Scientist: The target is a phage integrase central domain-containing protein from Orbaceae: MKQGIDPQVHKAELEQRKQYEIISTFKKVATDWFKVKSSKGLIEITLKGIWNSLELHIFPYIGNSSIFKIKAKDFTKVMEPLRANGKLETIKRLCQRINEIMFML

The starting binder is an antibody Fv, numbered sequentially along each chain: VH: DVKLVESGGGLVKLGGSLKLSCAASGFTFDDYWMSWVRQTPEKRLELVATISNDGGFTYHPDTMKGRFTISRDNAKNTLYLQMSSLKSEDTALYYCARYEYSNGIVTLYWGQGTTLTVSS VL: DVVMTQTPLSLPVSLGDPASISCRSSQSLLDSYGDNRLHWYLQKPGQSPKLLIYKASNRASGVPDKFSGSGSGTDFTLKISRVEAEDQGVYFCSQRYMRYLTFGGGTKLEIK

The predicted pose of the binder on its target:
């Protein structure tokens, strides 16, 4: 075989990429992020508050979405109930957490 | 074929400004996250900035904060880096890079680079 | 920030001899999936960097089996079983797990 790329190797690589994209949900990446966050000396009640906020406001809507396909406008939709209820500080903190999570990978 | 072609580099005075461009072809540009990575004359590699596929999330390391802005125009398949307040330490070869999502990981596909020289 | 420390910075090697390069990270790179998010790039003279090894030990497509990666957590090694002239260049380790992409300082491999 004198070709630079074996078709079977190329196909296997594409299948691995698809598998990784499926299992790389926002919630799974956030779990890794939270483990890192937990090691930085924050007190336990603050850590619980951070995680609970994600569980209440974010994960039900996009937790199972592939992180590579999520767009900023998808988070805008998720924030709509908070915005409608005037929860601006909650939105600000959630956006900070989301930005950190989106750049974990 | 995937192509990333950087342009806009050159010689710039201390404190000056310059905008780099990266023309992308051979793939669906707005499906991919992009970065600028620079290589200093000492051959060290440093991330300059990263932008998400729709431009809604951007990141700059603290050393670049306030001086460099990454942006993209998905209609023109072009990535940009606006640089200001340039310092001699910004002299480098600037690479446009596309995120690769192969083999269960995120790695980079690199363009050919464009050189910025900051002179006193 | 995650600091990546490579040693040696300069690696002169006789043609045909083995070579070994070390990379250490300031934080563990072992993710929740059991993968080490450590990658190796080779930049040959006059070229852009190219992926060599991903996830510590997996060769990228088209990379000869004389290149092998090992290690876990914070300590990683790249080995070249028999160095040839085409292997000359600067080798970089990199991570993109915890924060933003950072690179080791590079190891220049050259035939003496």
């Amino acid at each position: 075989m004198k070709q630079g790329i074996d078709p079977q190797v190329h196909k296997a690589e594409l299948e691995q990429r698809k598998q990784y994209e499926i299992i790389s949900t926002f919630k799974k990446v956030a779990t890794d992020w939270f483990k890192v966050k937990s090691s930085k000396g924050l007190i336990e009640i603050t850590l619980k508050g951070i995680w609970n906020s994600l569980e209440l406001h974010i994960f039900p809507y996009i937790g199972n979405s592939s992180i590579f396909k999520i767009k900023a406008k998808d988070f805008t939709k998720v924030m709509e109930p908070l915005r409608a209820n005037g929860k601006l500080e909650t939105i600000k903190r959630l956006c900070q957490r989301i930005n950190e999570i989106m750049f974990m990978l | 074929d995937v192509k990333l072609v950087e342009s806009g580099g050159g010689l710039v005075k201390l404190g000056g400004s310059l905008k780099l461009s990266c023309a992308a072809s051979g793939f669906t540009f707005d499906d991919y996250w992009m970065s600028w990575v620079r290589q200093t004359p000492e051959k060290r590699l440093e991330l300059v900035a990263t932008i998400s596929n729709d431009g809604g999330f951007t990141y700059h390391p603290d050393t670049m904060k306030g001086r460099f802005t990454i942006s993209r125009d998905n209609a023109k398949n072009t990535l940009y880096l606006q640089m200001s307040s340039l310092k001699s330490e910004d002299t480098a070869l600037y690479y446009c890079a596309r995120y690769e999502y192969s083999n269960g990981i995120v790695t980079l596909y690199w363009g050919q680079g464009t050189t910025l020289t900051v002179s006193s | 920030d995650v600091v990546m420390t490579q040693t040696p910075l300069s690696l002169p090697v006789s043609l045909g001899d083995p070579a070994s390069i070390s990379c250490r990270s300031s934080q563990s790179l072992l993710d929740s999936y059991g993968d080490n998010r450590l990658h190796w790039y080779l930049q040959k003279p006059g070229q852009s960097p190219k992926l060599l090894i991903y996830k510590a030990s997996n060769r990228a497509s088209g990379v000869p089996d004389k290149f092998s990666g090992s290690g876990s957590g914070t300590d990683f090694t790249l080995k070249i079983s028999r160095v040839e002239a085409e292997d000359q260049g600067v080798y970089f380790c990199s991570q993109r797990y915890m924060r933003y992409l950072t690179f080791g300082g590079g190891t220049k491999l050259e035939i003496k």

Where is the site?

Colleague: On a largely helical surface, including target His10 to Tyr20, Asp32 to Val36, Phe68 to Phe75 and Ile98 to Leu105. All structures and outcomes here are unverified model predictions, not measurements.

Scientist: What is the expected binding outcome of VH D31F+Y101F+V106G?

Colleague: Probably much improved binding, giving us a new running best. The start has no reliable pose. Now VH Phe31 in CDR-H1 lies against target His10, Glu13, Leu14 and Arg17, and VH Phe101 in CDR-H3 against target Arg17, Tyr20 and Phe68. VH Gly106 makes no lasting contact. The rings plausibly supply nonpolar packing, but the mutations share the credit.

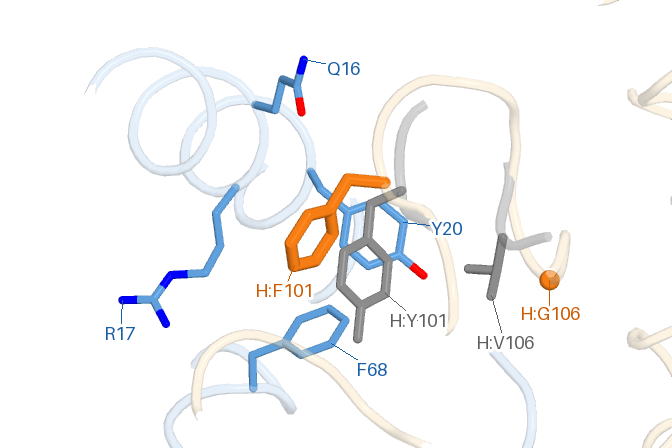
VH Y101F+V106G near target Gln16, Arg17, Tyr20 and Phe68, with the old binder overlaid on the new pose (old side chains gray, new orange, target blue). The close-ups each come from a single predicted structure, whose polar contacts are dashed; the text counts only contacts that most of the models share.

Scientist: Does VH F31L help or hurt?

Colleague: Neither, by prediction, so VH Phe31 stays. Leucine loses target His10 but still covers Glu13, Leu14 and Arg17, suggesting that hydrophobic bulk matters more than aromaticity.

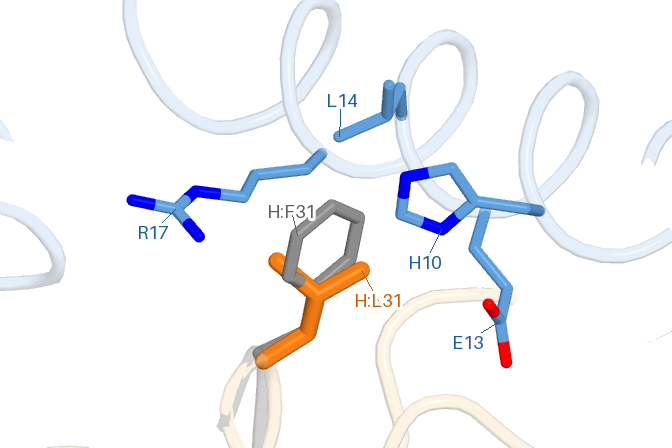
VH F31L beside target His10, Glu13, Leu14 and Arg17.

Scientist: Does VH N53D + VL R37Q weaken binding?

Colleague: No, predicted binding looks unaffected, and the running best stands. In CDR-H2, VH 53 trades a hydrogen bond to target Phe68's backbone for a salt bridge with Arg17. In CDR-L1, VL 37 loses its bond to target Met104's backbone. Gains and losses may cancel.

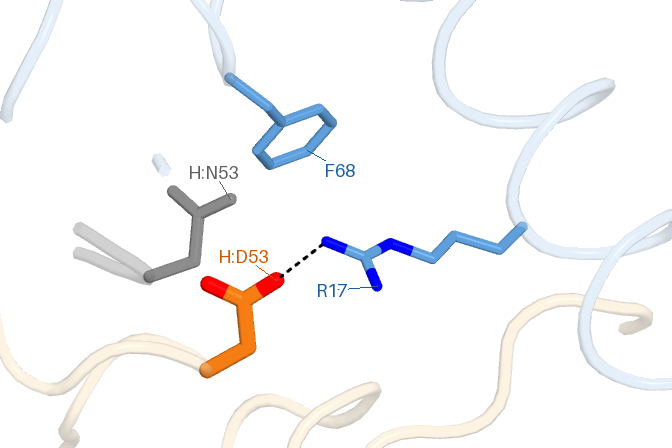
VH N53D with target Arg17 and Phe68.

Scientist: Would VH F57L+F101V disrupt binding?

Colleague: Yes, severely in the model. VH Phe57 in CDR-H2 spans target Lys71, Ala72, Phe75, Met102 and Phe103; leucine reaches only the last two. VH Val101 keeps target Tyr20 but loses Arg17 and Phe68. Both smaller side chains probably leave surface uncovered.

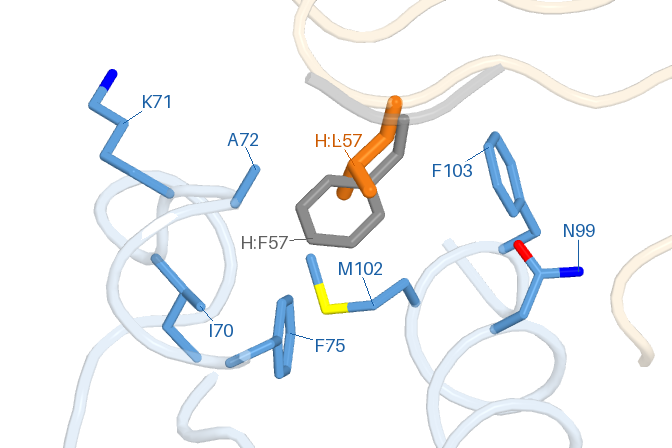
VH F57L near target Ala72, Phe75, Met102 and Phe103.

Scientist: Should we consider VL R99W a downgrade from the running best?

Colleague: Yes, a large predicted downgrade, with no reliable pose. VL Arg99 in CDR-L3 only grazes target Phe103 and Met104, so lost contacts explain little. Perhaps the rigid indole cannot fit, or the charge matters near target Glu100.

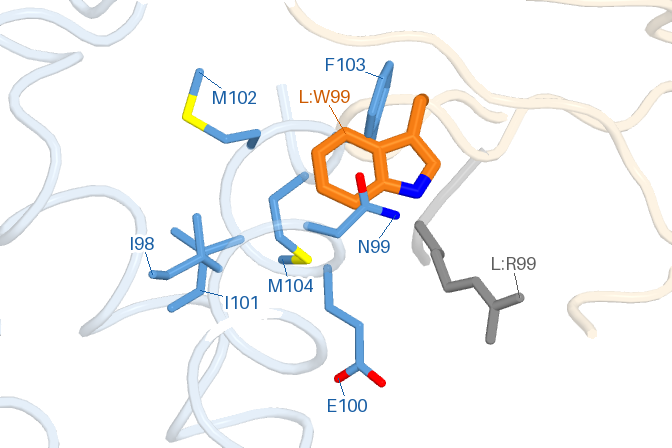
VL R99W overlaid on the earlier pose, near target Glu100, Phe103 and Met104.

Scientist: With VH T28V+T58Y + VL R96L, would the binder hold on more firmly?

Colleague: No, far less firmly, the model suggests, and the pose becomes uncertain. VH Thr28 in CDR-H1 hydrogen-bonds to target His10 and Glu13, and VL Arg96 in CDR-L3 to target Leu105's backbone. Valine and leucine side chains cannot do that. VH Thr58 only brushes target Asn99 and Phe103, where tyrosine might crowd. Any of these could be responsible.

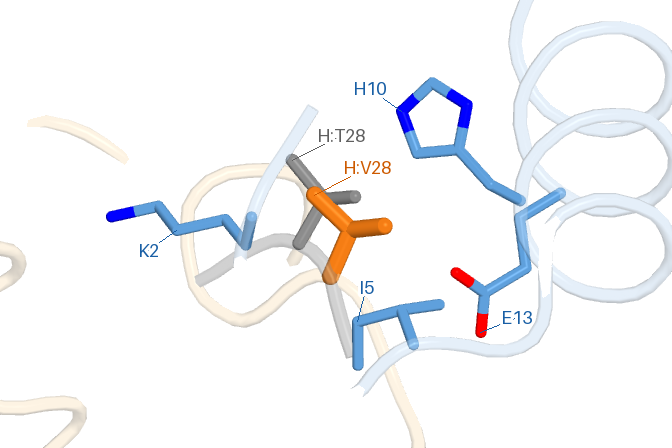
VH T28V beside target His10 and Glu13.

Scientist: What should we expect from VH Y32V+S102N + VL R37N?

Colleague: Probably much diminished binding, with no dependable pose. VH Tyr32 hydrogen-bonds to target Glu13, VH Ser102 rests against target Gln16, and VL Arg37 bonds to target Met104's backbone. Valine lacks tyrosine's hydroxyl and asparagine lacks arginine's reach, but their effects are inseparable here.

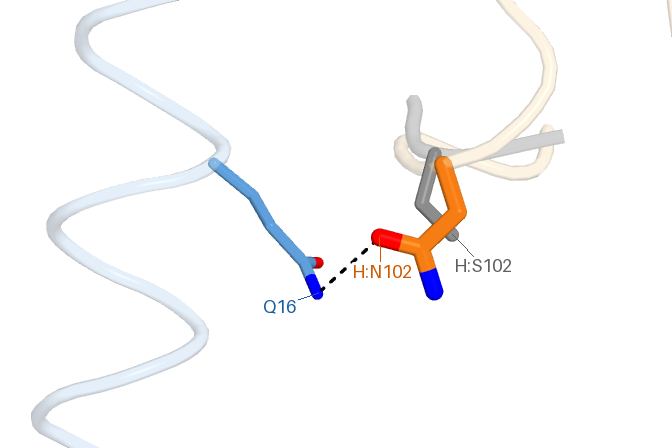
VH S102N beside target Gln16.

Scientist: Does VH F31K help or hurt?

Colleague: It is predicted to hurt badly, leaving no trustworthy pose. Since leucine is tolerated, the patch around target Leu14 seems to favor a hydrophobic partner. Lysine could also repel target Arg17, despite nearby Glu13.

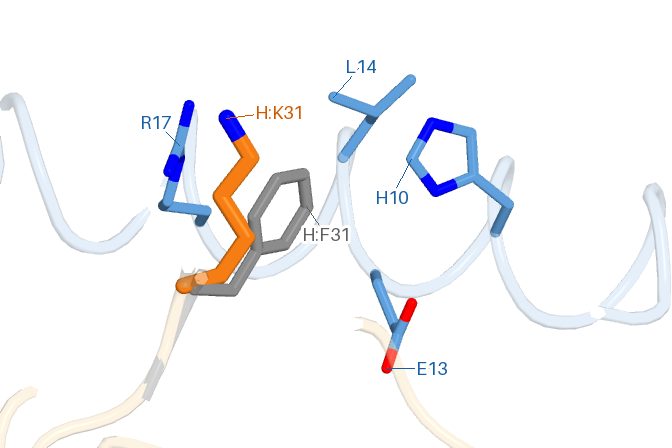
VH F31K overlaid on the earlier pose, beside target His10, Glu13, Leu14 and Arg17.

Scientist: Does VL L30V+R96K weaken binding?

Colleague: No, it strengthens predicted binding, and both mutations join the running best. VL Lys96 keeps arginine's packing and backbone bond at target Leu105 and adds a bond to Phe103's backbone. Its compact ammonium group may suit those carbonyls. VH Thr58 also gains a backbone bond to target Asn99. Neither residue at VL 30 makes stable contact here, though valine could contribute indirectly.

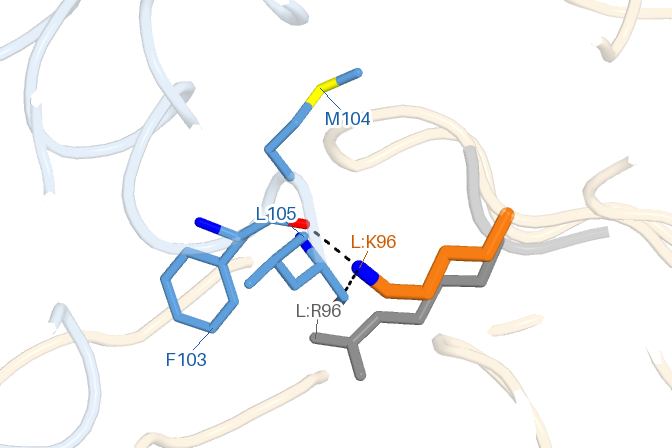
VL R96K with target Phe103, Met104 and Leu105.

Scientist: Would VH F57Y + VL D31N+S32E disrupt binding?

Colleague: Yes, heavily by prediction, and no convincing pose remains. Tyrosine brings a hydroxyl to VH Phe57's mostly hydrophobic patch. VL Asn31 should relieve repulsion from target Asp32, but VL Glu32 adds a negative charge where serine's backbone bonds to that aspartate. The hydroxyl or the new acid could be at fault.

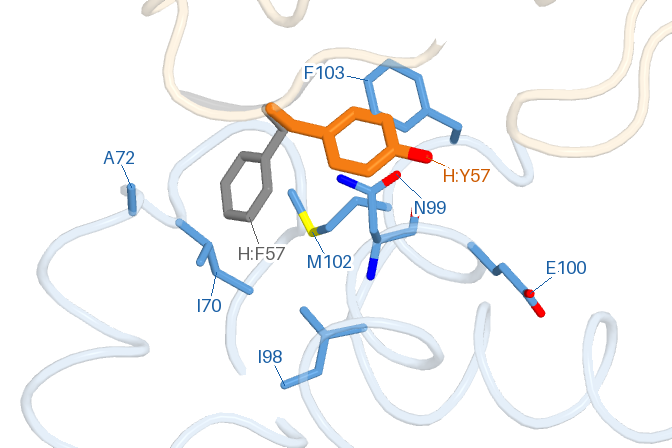
VH F57Y overlaid on the earlier pose, near target Ala72, Ile98, Met102 and Phe103.

Scientist: Is VH T28A+I105L + VL S32D a downgrade?

Colleague: Yes, a steep predicted one, without a reliable pose. VH Ala28 lacks the hydroxyl for target His10 and Glu13, VH Leu105 reshapes a side chain resting on target Leu105, and VL Asp32 again puts an acid near target Asp32. The echoes of earlier rounds are suggestive, but nothing is isolated.

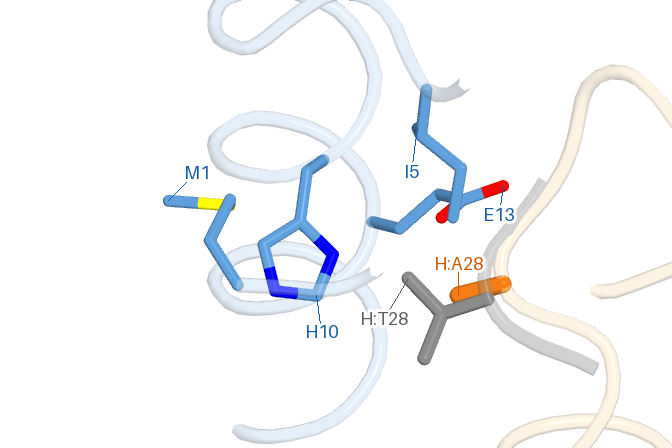
VH T28A beside target His10 and Glu13.

Scientist: Would VH T50D+F57M + VL D31Y give a firmer hold?

Colleague: No, a looser one in the model. VH Asp50 still touches target Phe103, placing charge against a nonpolar ring. VH Met57 keeps target Phe75, Met102 and Phe103 and gains Asn99, but loses Lys71 and Ala72. VL Tyr31 replaces repulsion with packing on target Val36 and Met104, yet VL Ser32 and Arg37 lose their bonds to target Asp32. The losses apparently dominate.

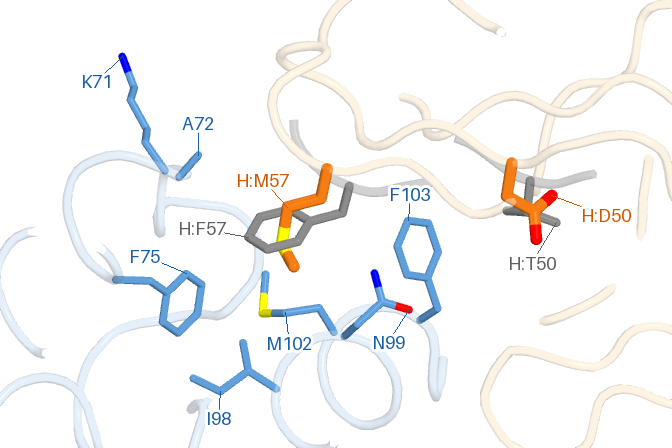
VH T50D+F57M near target Phe75, Met102 and Phe103.

Scientist: What is the expected outcome of VH Y32E?

Colleague: Probably far weaker binding. Tyrosine's packing and hydrogen bond with target Glu13 disappear, and glutamate merely skims target Arg17. Repulsion from Glu13 may add to the cost.

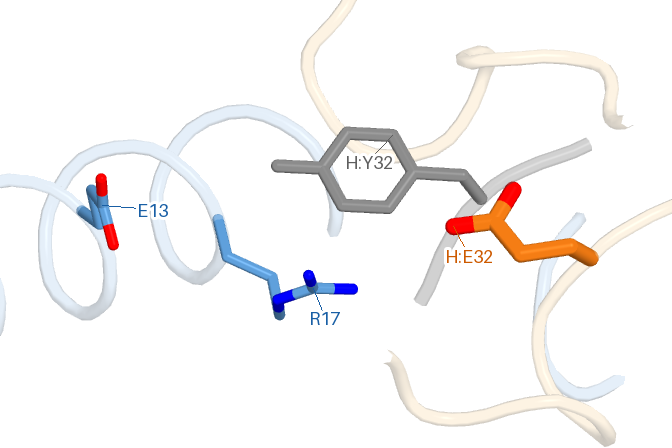
VH Y32E with target Glu13 and Arg17.

Scientist: Does VH I51V + VL K96Y help or hurt?

Colleague: The model says it hurts, though contacts hardly explain why. VH 51 loses only a faint touch on target Phe103, and VL Tyr96 retains the backbone bonds to target Phe103 and Leu105. Losing the positive charge might matter.

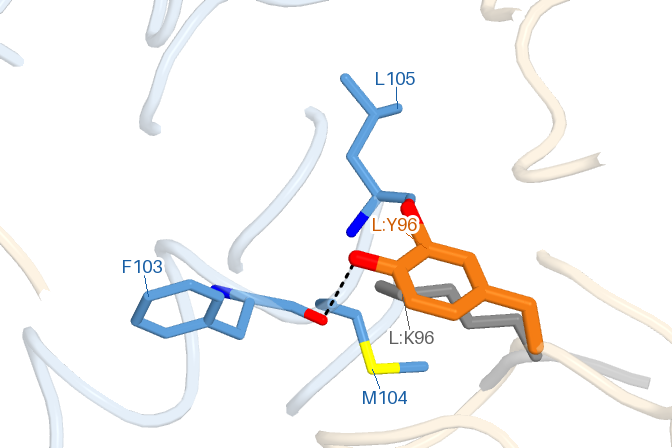
VL K96Y with target Phe103, Met104 and Leu105.

Scientist: Does VH W33F weaken binding?

Colleague: No, it greatly strengthens predicted binding and becomes the running best. Both rings at this CDR-H1 position contact target Met102 and Phe103, so the smaller one may let its neighbors settle. VH Asp54 gains a bond to target Ala72's backbone, VH Phe57 reaches target Ile98, and VL Arg99 meets target Glu100. VH Phe57 releases target Lys71, and VH Phe101 releases target Tyr20.

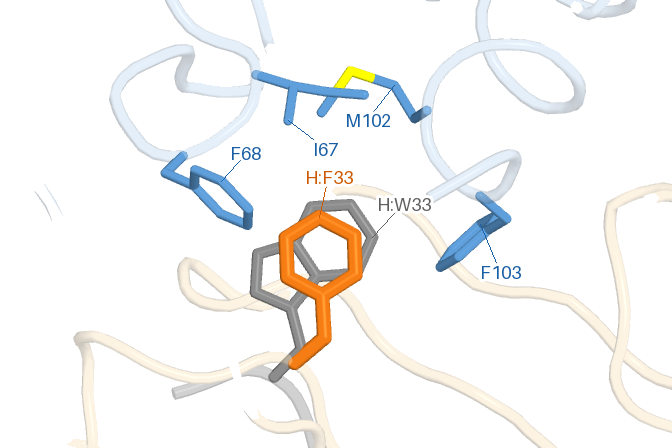
VH W33F near target Phe68, Met102 and Phe103.

Scientist: Which design is best overall?

Colleague: The one carrying VH D31F+W33F+Y101F+V106G and VL L30V+R96K, with a confidently modelled interface and far better predicted binding than the start: VH: DVKLVESGGGLVKLGGSLKLSCAASGFTFDFYFMSWVRQTPEKRLELVATISNDGGFTYHPDTMKGRFTISRDNAKNTLYLQMSSLKSEDTALYYCARYEFSNGIGTLYWGQGTTLTVSS VL: DVVMTQTPLSLPVSLGDPASISCRSSQSLVDSYGDNRLHWYLQKPGQSPKLLIYKASNRASGVPDKFSGSGSGTDFTLKISRVEAEDQGVYFCSQKYMRYLTFGGGTKLEIK

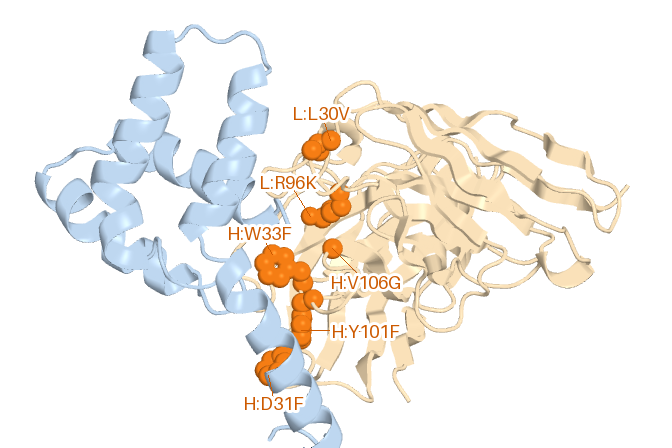
The final complex, with target pale blue, binder pale orange and mutated side chains as orange spheres.

Scientist: What does this target want from a binder?

Colleague: The predictions favor hydrophobic packing edged with polar bonds. That means phenylalanine at VH 33 and 57 around target Met102 and Phe103, phenylalanine at VH 101 against target Arg17 and Phe68, and phenylalanine or leucine at VH 31 over target Leu14. They favor hydroxyl-bearing VH Thr28 and Tyr32 at target Glu13, VL Lys96 at the target's terminal backbone, and VL Arg37 and Arg99 facing target Asp32 and Glu100, although VL Gln37 is tolerated alongside VH Asp53.

They disfavor charge at VH 31, glutamate at VH 32, and tryptophan at VH 33 or VL 99. More tentatively, since these appear only in combinations, avoid shrinking VH 57 or 101, removing VH Thr28's hydroxyl, or placing an acid at VL 32.